User: The target is the flagellar protein FlgN from Alcaligenes.

Target sequence: MSLQTCLADQRQTLLDFEQLLAEENTLLLRSFEPQELAQITLRKYQLVERIEQQDQARAQLLQARELENNLQGLRYAAEEDELEEELEQLIELSEKVRNASDNNRILVDTFLVDTQQNLDALEAFTGRNTFYDASGKTQNTQSSLSLKV

Starting nanobody: QVQLQESGGGLVQAGGSLRLSCAASGNIYRILNMGWYRQAPGKERELVASILPFDRIIYADSVKGRFTISRDNAKNTVYLQMNSLKPEDTAVYYCAALIALADDDDPENAEILTYWGQGTQVTVSS

Here is the predicted structure of the unmutated complex.
Amino acid sequence: MSLQTCLADQRQTLLDFEQLLAEENTLLLRSFEPQELAQITLRKYQLVERIEQQDQARAQLLQARELENNLQGLRYAAEEDELEEELEQLIELSEKVRNASDNNRILVDTFLVDTQQNLDALEAFTGRNTFYDASGKTQNTQSSLSLKV
Amino acid sequence: QVQLQESGGGLVQAGGSLRLSCAASGNIYRILNMGWYRQAPGKERELVASILPFDRIIYADSVKGRFTISRDNAKNTVYLQMNSLKPEDTAVYYCAALIALADDDDPENAEILTYWGQGTQVTVSS
Repeated sequence: MSLQTCLADQRQTLLDFEQLLAEENTLLLRSFEPQELAQITLRKYQLVERIEQQDQARAQLLQARELENNLQGLRYAAEEDELEEELEQLIELSEKVRNASDNNRILVDTFLVDTQQNLDALEAFTGRNTFYDASGKTQNTQSSLSLKV
Repeated sequence: QVQLQESGGGLVQAGGSLRLSCAASGNIYRILNMGWYRQAPGKERELVASILPFDRIIYADSVKGRFTISRDNAKNTVYLQMNSLKPEDTAVYYCAALIALADDDDPENAEILTYWGQGTQVTVSS
């Protein structure tokens, strides 16, 4: 695999991540079902796993050139292959994704602070209050945490 | 299917410590949330501590500084270290988890379900 292909694959993964974080942002600013946030969360884990694999692949390309696995080594390799613009675009996109992720985490934190005064709302974020029998079957028992009016 | 098994409850003097464990077993692709709730007699169930996705940890205000939640991913196990126990900590403690089930066809759309353990009694005497 070439450095060009590696950087292009990482760019696509980060674009997918940016789109997912926009979906998450929209979700967090409206009423949502816990399952919706859970599905986004699972997709985030899958993208993170893809990034980790791509980071390992890139590290091997740098090692084959006897370069350190850091930004300096990556910039040097990109200069050798005339990929300076592609690398700068990737760095910029990586920062955008980090900022979007941090912003969504702030929204989640605000939600959790607001809902510590209301246990049912917190359980909606972390999952429904469901009892299971010994076989592990799911049973929604929201009535066991009655709210007094 | 998935099962959550709590252990480590019991009777302890005020000021003492206990460590709860909850092991998840079964057809698990990924645990998204895992943590502890408690219910005292005549009271509503309340969150105690939880590990949220990407290792974000939350605690109920009543236990901050006294309880510590931790996880061993290799064992799919969460722990609750409870120090400086008070009589008001007396409750049945439940492990709960939000779990994506293993699915060979499409892991991006894996079924995600909530599981609860059977509960373990913690009693703190004066």

Advisor: All structures and binding effects discussed here are computed predictions, not measurements.

User: Numbering each chain sequentially, what do the binder edits R30K in CDR1 and L113E in CDR3 do?

Advisor: R30 lies against target L42 and Y45 and forms a salt bridge with E49, while L113 grazes target Y132. The pair gives a predicted gain and becomes the parent. K30 keeps the packing without the bridge, and E113 brushes target F125, T126 and G127. The binder resettles, leaving target F131 and bringing its L98 and I112 onto target F125. That hydrophobic contact may explain the gain, though neither edit can be credited alone.

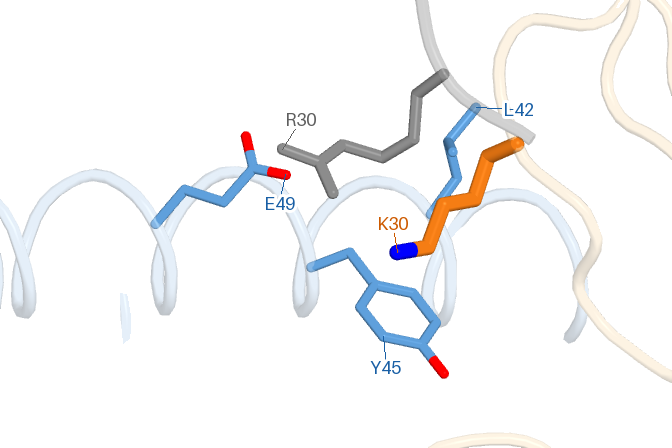
R30K near target L42, Y45 and E49, with the old side chain gray, the new one orange and target residues blue. These views use one predicted model apiece and draw its polar contacts as dashes; only those that persist from model to model count as bonds in the text.

User: What about K30W with I112M in CDR3?

Advisor: K30 rests on target L42 and Y45, and I112 on target A38, Q39 and F125. The predicted loss is large. No reliable placement emerges for this mutant, so contacts cannot show which edit is responsible.

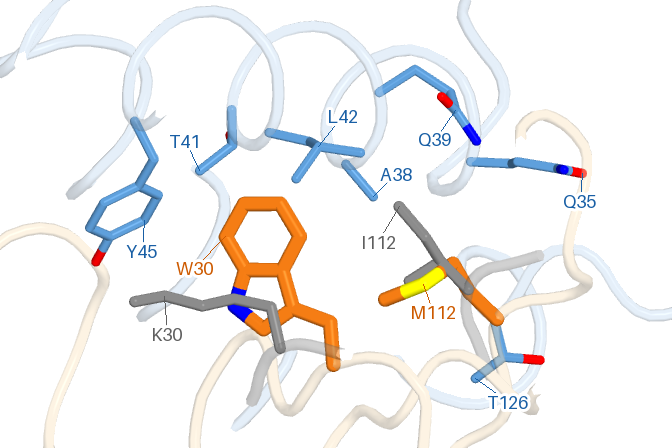
I112M and K30W, with target A38, Q39, L42 and Y45.

User: And E113Q?

Advisor: E113 only skims target F125 through G127. The edit is predicted to be neutral, and the parent stays. Q113 still brushes F125, suggesting that the negative charge matters little here.

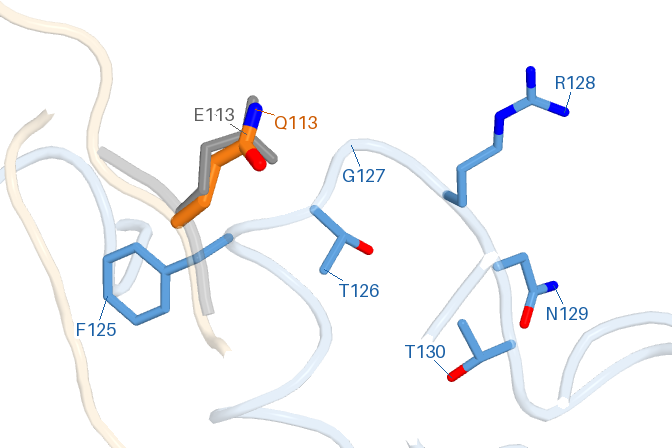
E113Q beside target F125 through T130.

User: How does I112V fare?

Advisor: I112 contacts target A38, Q39 and F125. Shortening it is expected to hurt. Valine only grazes A38, Q39 and L42, and the binder moves, taking its framework Y37 off target L119 and L122. Isoleucine's extra carbon probably supplies the reach for snug packing.

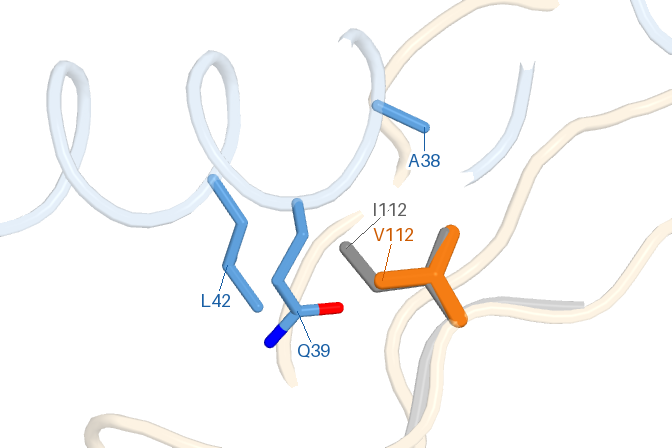
I112V near target A38, Q39 and L42, with the parent laid onto the new pose.

User: What happens with Y29E in CDR1?

Advisor: Y29 leans on target L42 and hydrogen-bonds to Q46. The swap is predicted to diminish binding. Glutamate finds no lasting partner, and binder I112 leaves target F125 as the complex adjusts. A charged side chain likely cannot replace a ring lying against leucine.

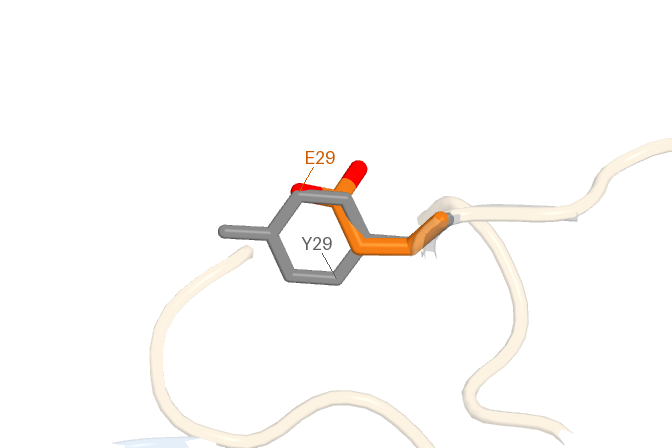
Y29E, with the parent laid onto the new pose and no target residue near enough to draw.

User: And L32N, in the same loop?

Advisor: L32 sits against target Y45. This mutant shows a large predicted loss and has no dependable bound structure. Asparagine is close to leucine in size but polar, so the position plausibly needs a hydrophobic surface.

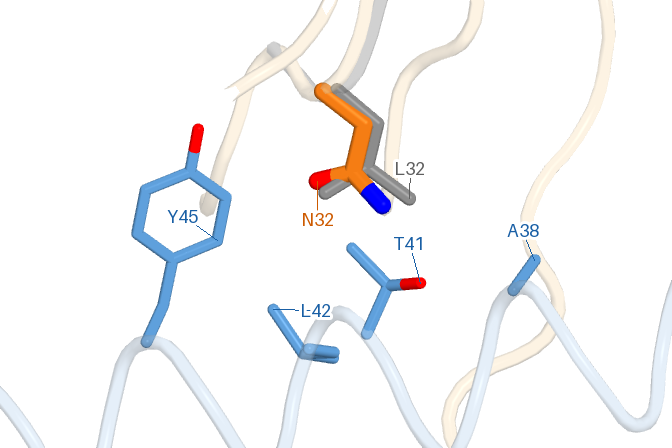
L32N laid onto the parent's pose, with target A38, T41, L42 and Y45.

User: What does R56F in CDR2 do alongside P107T in CDR3?

Advisor: R56 forms a salt bridge with target D109, near the like-charged R105, and P107 lightly touches target L42 and Q46. Together the edits are predicted to be deleterious. F56 meets target L112 instead, and T107 makes a backbone hydrogen bond to Q46. The repositioned binder gives up contacts with target L122 and F125, which, along with the lost bridge, may outweigh these additions.

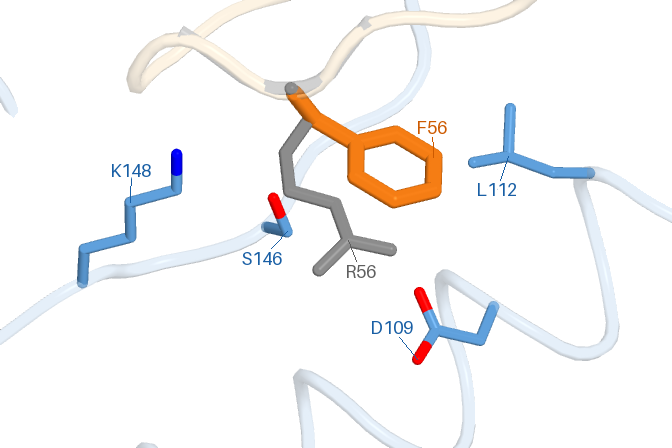
R56F near target D109 and L112, with the parent laid onto the new pose.

User: How about P107L with E113D?

Advisor: Both old residues make only glancing contacts, P107 with target L42 and Q46, and E113 with target F125 through G127. The result is a predicted loss. L107 settles against Q46, but D113 has no stable partner. The cost may lie in the accompanying movement, which breaks binder I112's contact with target F125 and binder W116's with target L119.

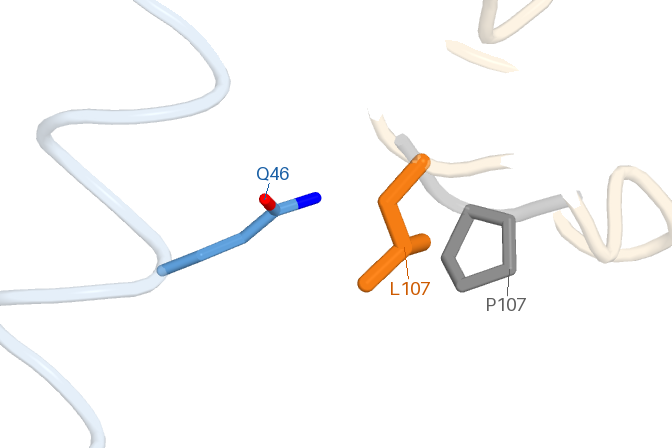
P107L beside target Q46, with the parent laid onto the new pose.

User: And A110H with I112F, both in CDR3?

Advisor: A110 makes a backbone hydrogen bond to target Q39, and I112 touches target A38, Q39 and F125. Little change in binding is expected, so the parent is kept. F112 retains those partners and adds target L42, which H110 also meets. A larger hydrophobic residue seems tolerated at 112, at least in this pairing.

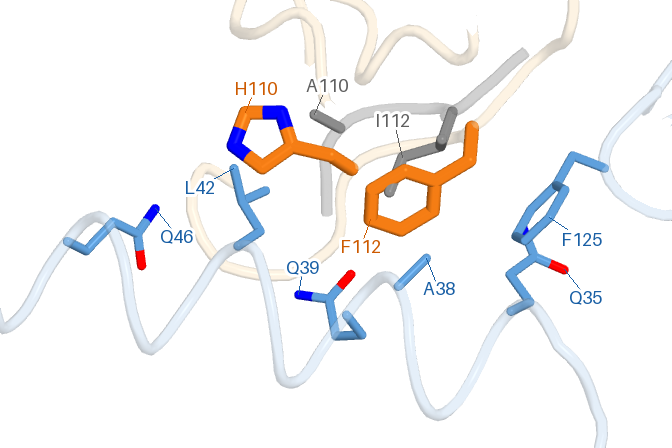
I112F and A110H, with target A38, Q39, L42 and F125.

User: What comes of T114Y in CDR3?

Advisor: T114 touches target L122 and hydrogen-bonds to its backbone. Tyrosine is predicted to boost binding, and this mutant becomes the parent. Its ring spans target L122 and F125, probably covering more hydrophobic surface than threonine can. In the adjusted complex, binder I112 trades F125 for target L42 and gains a backbone hydrogen bond to Q35.

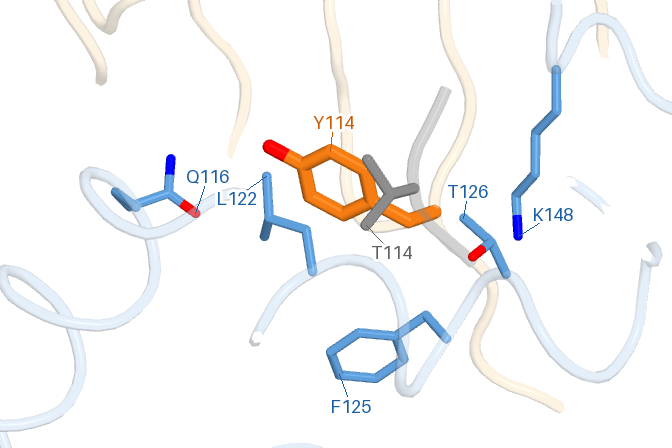
T114Y among target Q116, L122, F125 and T126.

User: What about I112T with Y115P, in that same loop?

Advisor: Besides that bond, I112 contacts target A38, Q39 and L42, whereas Y115 has no consistent partner. The pair is expected to hurt badly. T112 merely grazes target Q35 and A38, P115 stays unengaged, and the binder's Y29 and L32 slip off target Q46 and Y45, respectively. Lost hydrophobic bulk could be responsible, as could proline distorting the backbone.

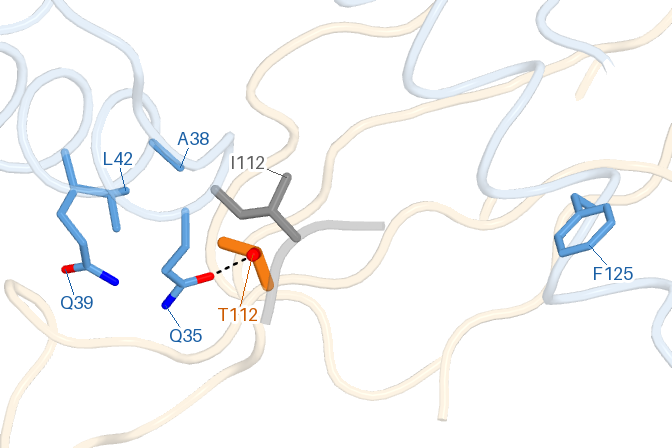
I112T with target Q35, A38, Q39 and L42.

User: And N33I in CDR1 with R56K?

Advisor: N33 just reaches target Q116, and R56 has its salt bridge with target D109. This combination is predicted to be beneficial and is carried forward as the parent. I33 presses against Q116, K56 touches D109 without the bridge, and a change in orientation brings binder P53 onto target Y45. Closer packing may be the reason, but the two edits' contributions cannot be separated.

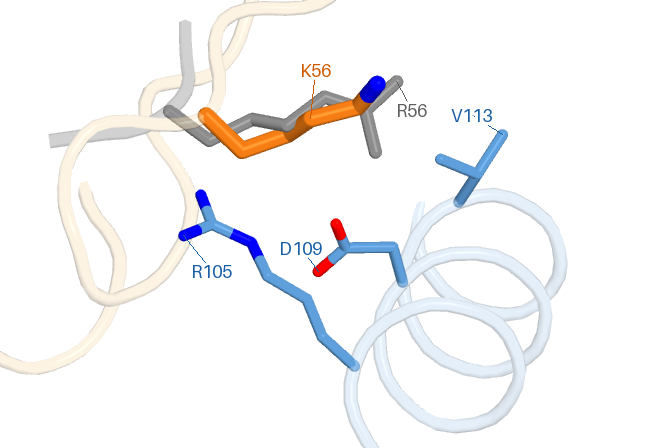
R56K near target R105, D109 and V113.

User: How does L98F in CDR3 turn out?

Advisor: L98 nestles against target F125. Phenylalanine is predicted to diminish binding sharply. With no trustworthy model of the complex, a poor fit for the larger, rigid ring is only a guess.

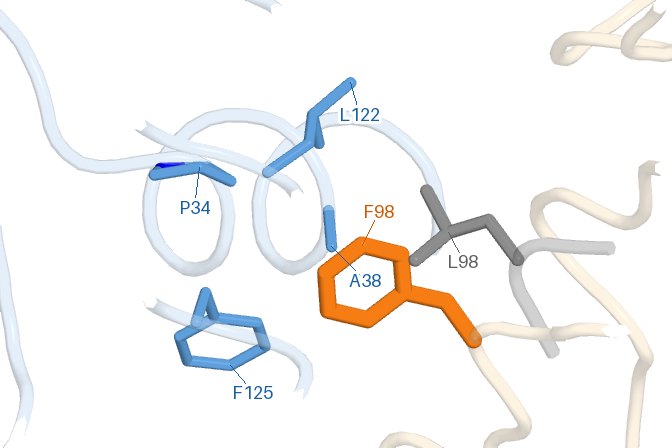
L98F with target P34, A38, L122 and F125.

User: What of Y29H with L52F in CDR2?

Advisor: Y29 contacts target L42 and Q46, hydrogen-bonding to the latter, and L52 lies on target L112 and Q116. A large predicted loss follows. H29 keeps only L42, while F52 adds target V113. The binder moves, losing its S50 hydrogen bond to Q116 and its Y114 contact with target F125. Either the smaller ring at 29 or crowding at 52 might be the cause.

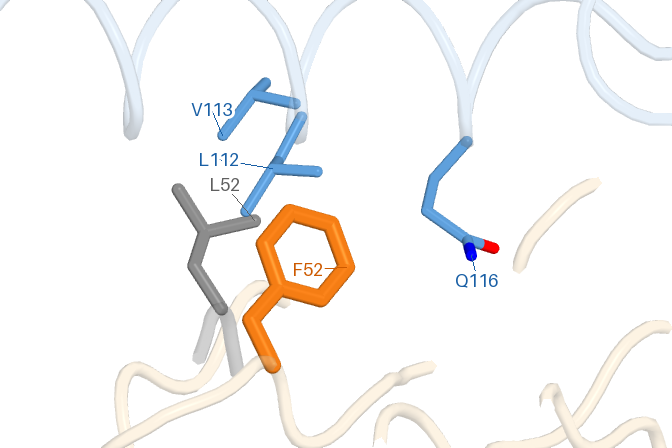
L52F beside target L112, V113 and Q116.

User: And L98F combined with E113W?

Advisor: In the parent, L98 touches target F125, and E113 hydrogen-bonds to the backbone of target G127. The pair is expected to hurt, though less than L98F alone. F98 meets target A38 instead of F125, and W113 holds no contact. Losing both original interactions may explain the drop, but the contacts do not clearly show why it is milder.

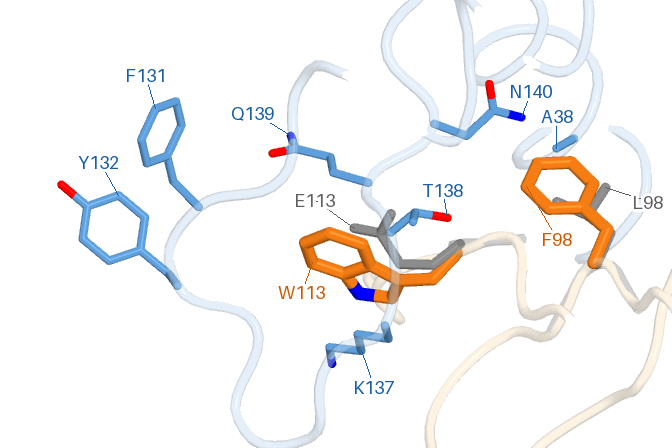
E113W and L98F, with target A38, F131 and Y132.

User: Which design comes out best overall?

Advisor: The one carrying R30K, N33I, R56K, L113E and T114Y, with a large predicted gain over the start and a confidently modelled interface.

Final nanobody: QVQLQESGGGLVQAGGSLRLSCAASGNIYKILIMGWYRQAPGKERELVASILPFDKIIYADSVKGRFTISRDNAKNTVYLQMNSLKPEDTAVYYCAALIALADDDDPENAEIEYYWGQGTQVTVSS

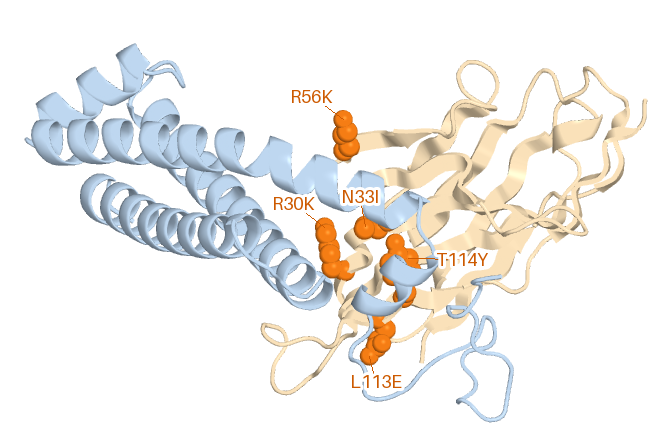
The whole final complex, with the target pale blue, the binder pale orange and side chains that differ from the start as orange spheres.

User: What does this target want from a binder?

Advisor: The predictions favor well-fitted hydrophobic contacts along two helical stretches. Against target A38 through Q46, they favor tyrosine at binder 29 for packing and hydrogen bonding, leucine at 32, and a hydrophobic residue at least as large as isoleucine at 112. Against target L112 through F125, they favor tyrosine at binder 114 and leucine at 98, supported by the binder's I33, L52 and framework Y37 and W116.

Lysine serves at binder 30 and 56 without the original salt bridges, and glutamate suits 113, although its charge seems dispensable. The predictions disfavor shrinking 112, putting glutamate at 29 or asparagine at 32, and enlarging 98 to phenylalanine. Tryptophan at 30, phenylalanine at 52 or 56, and proline at 115 also warrant caution, though that evidence comes only from paired edits.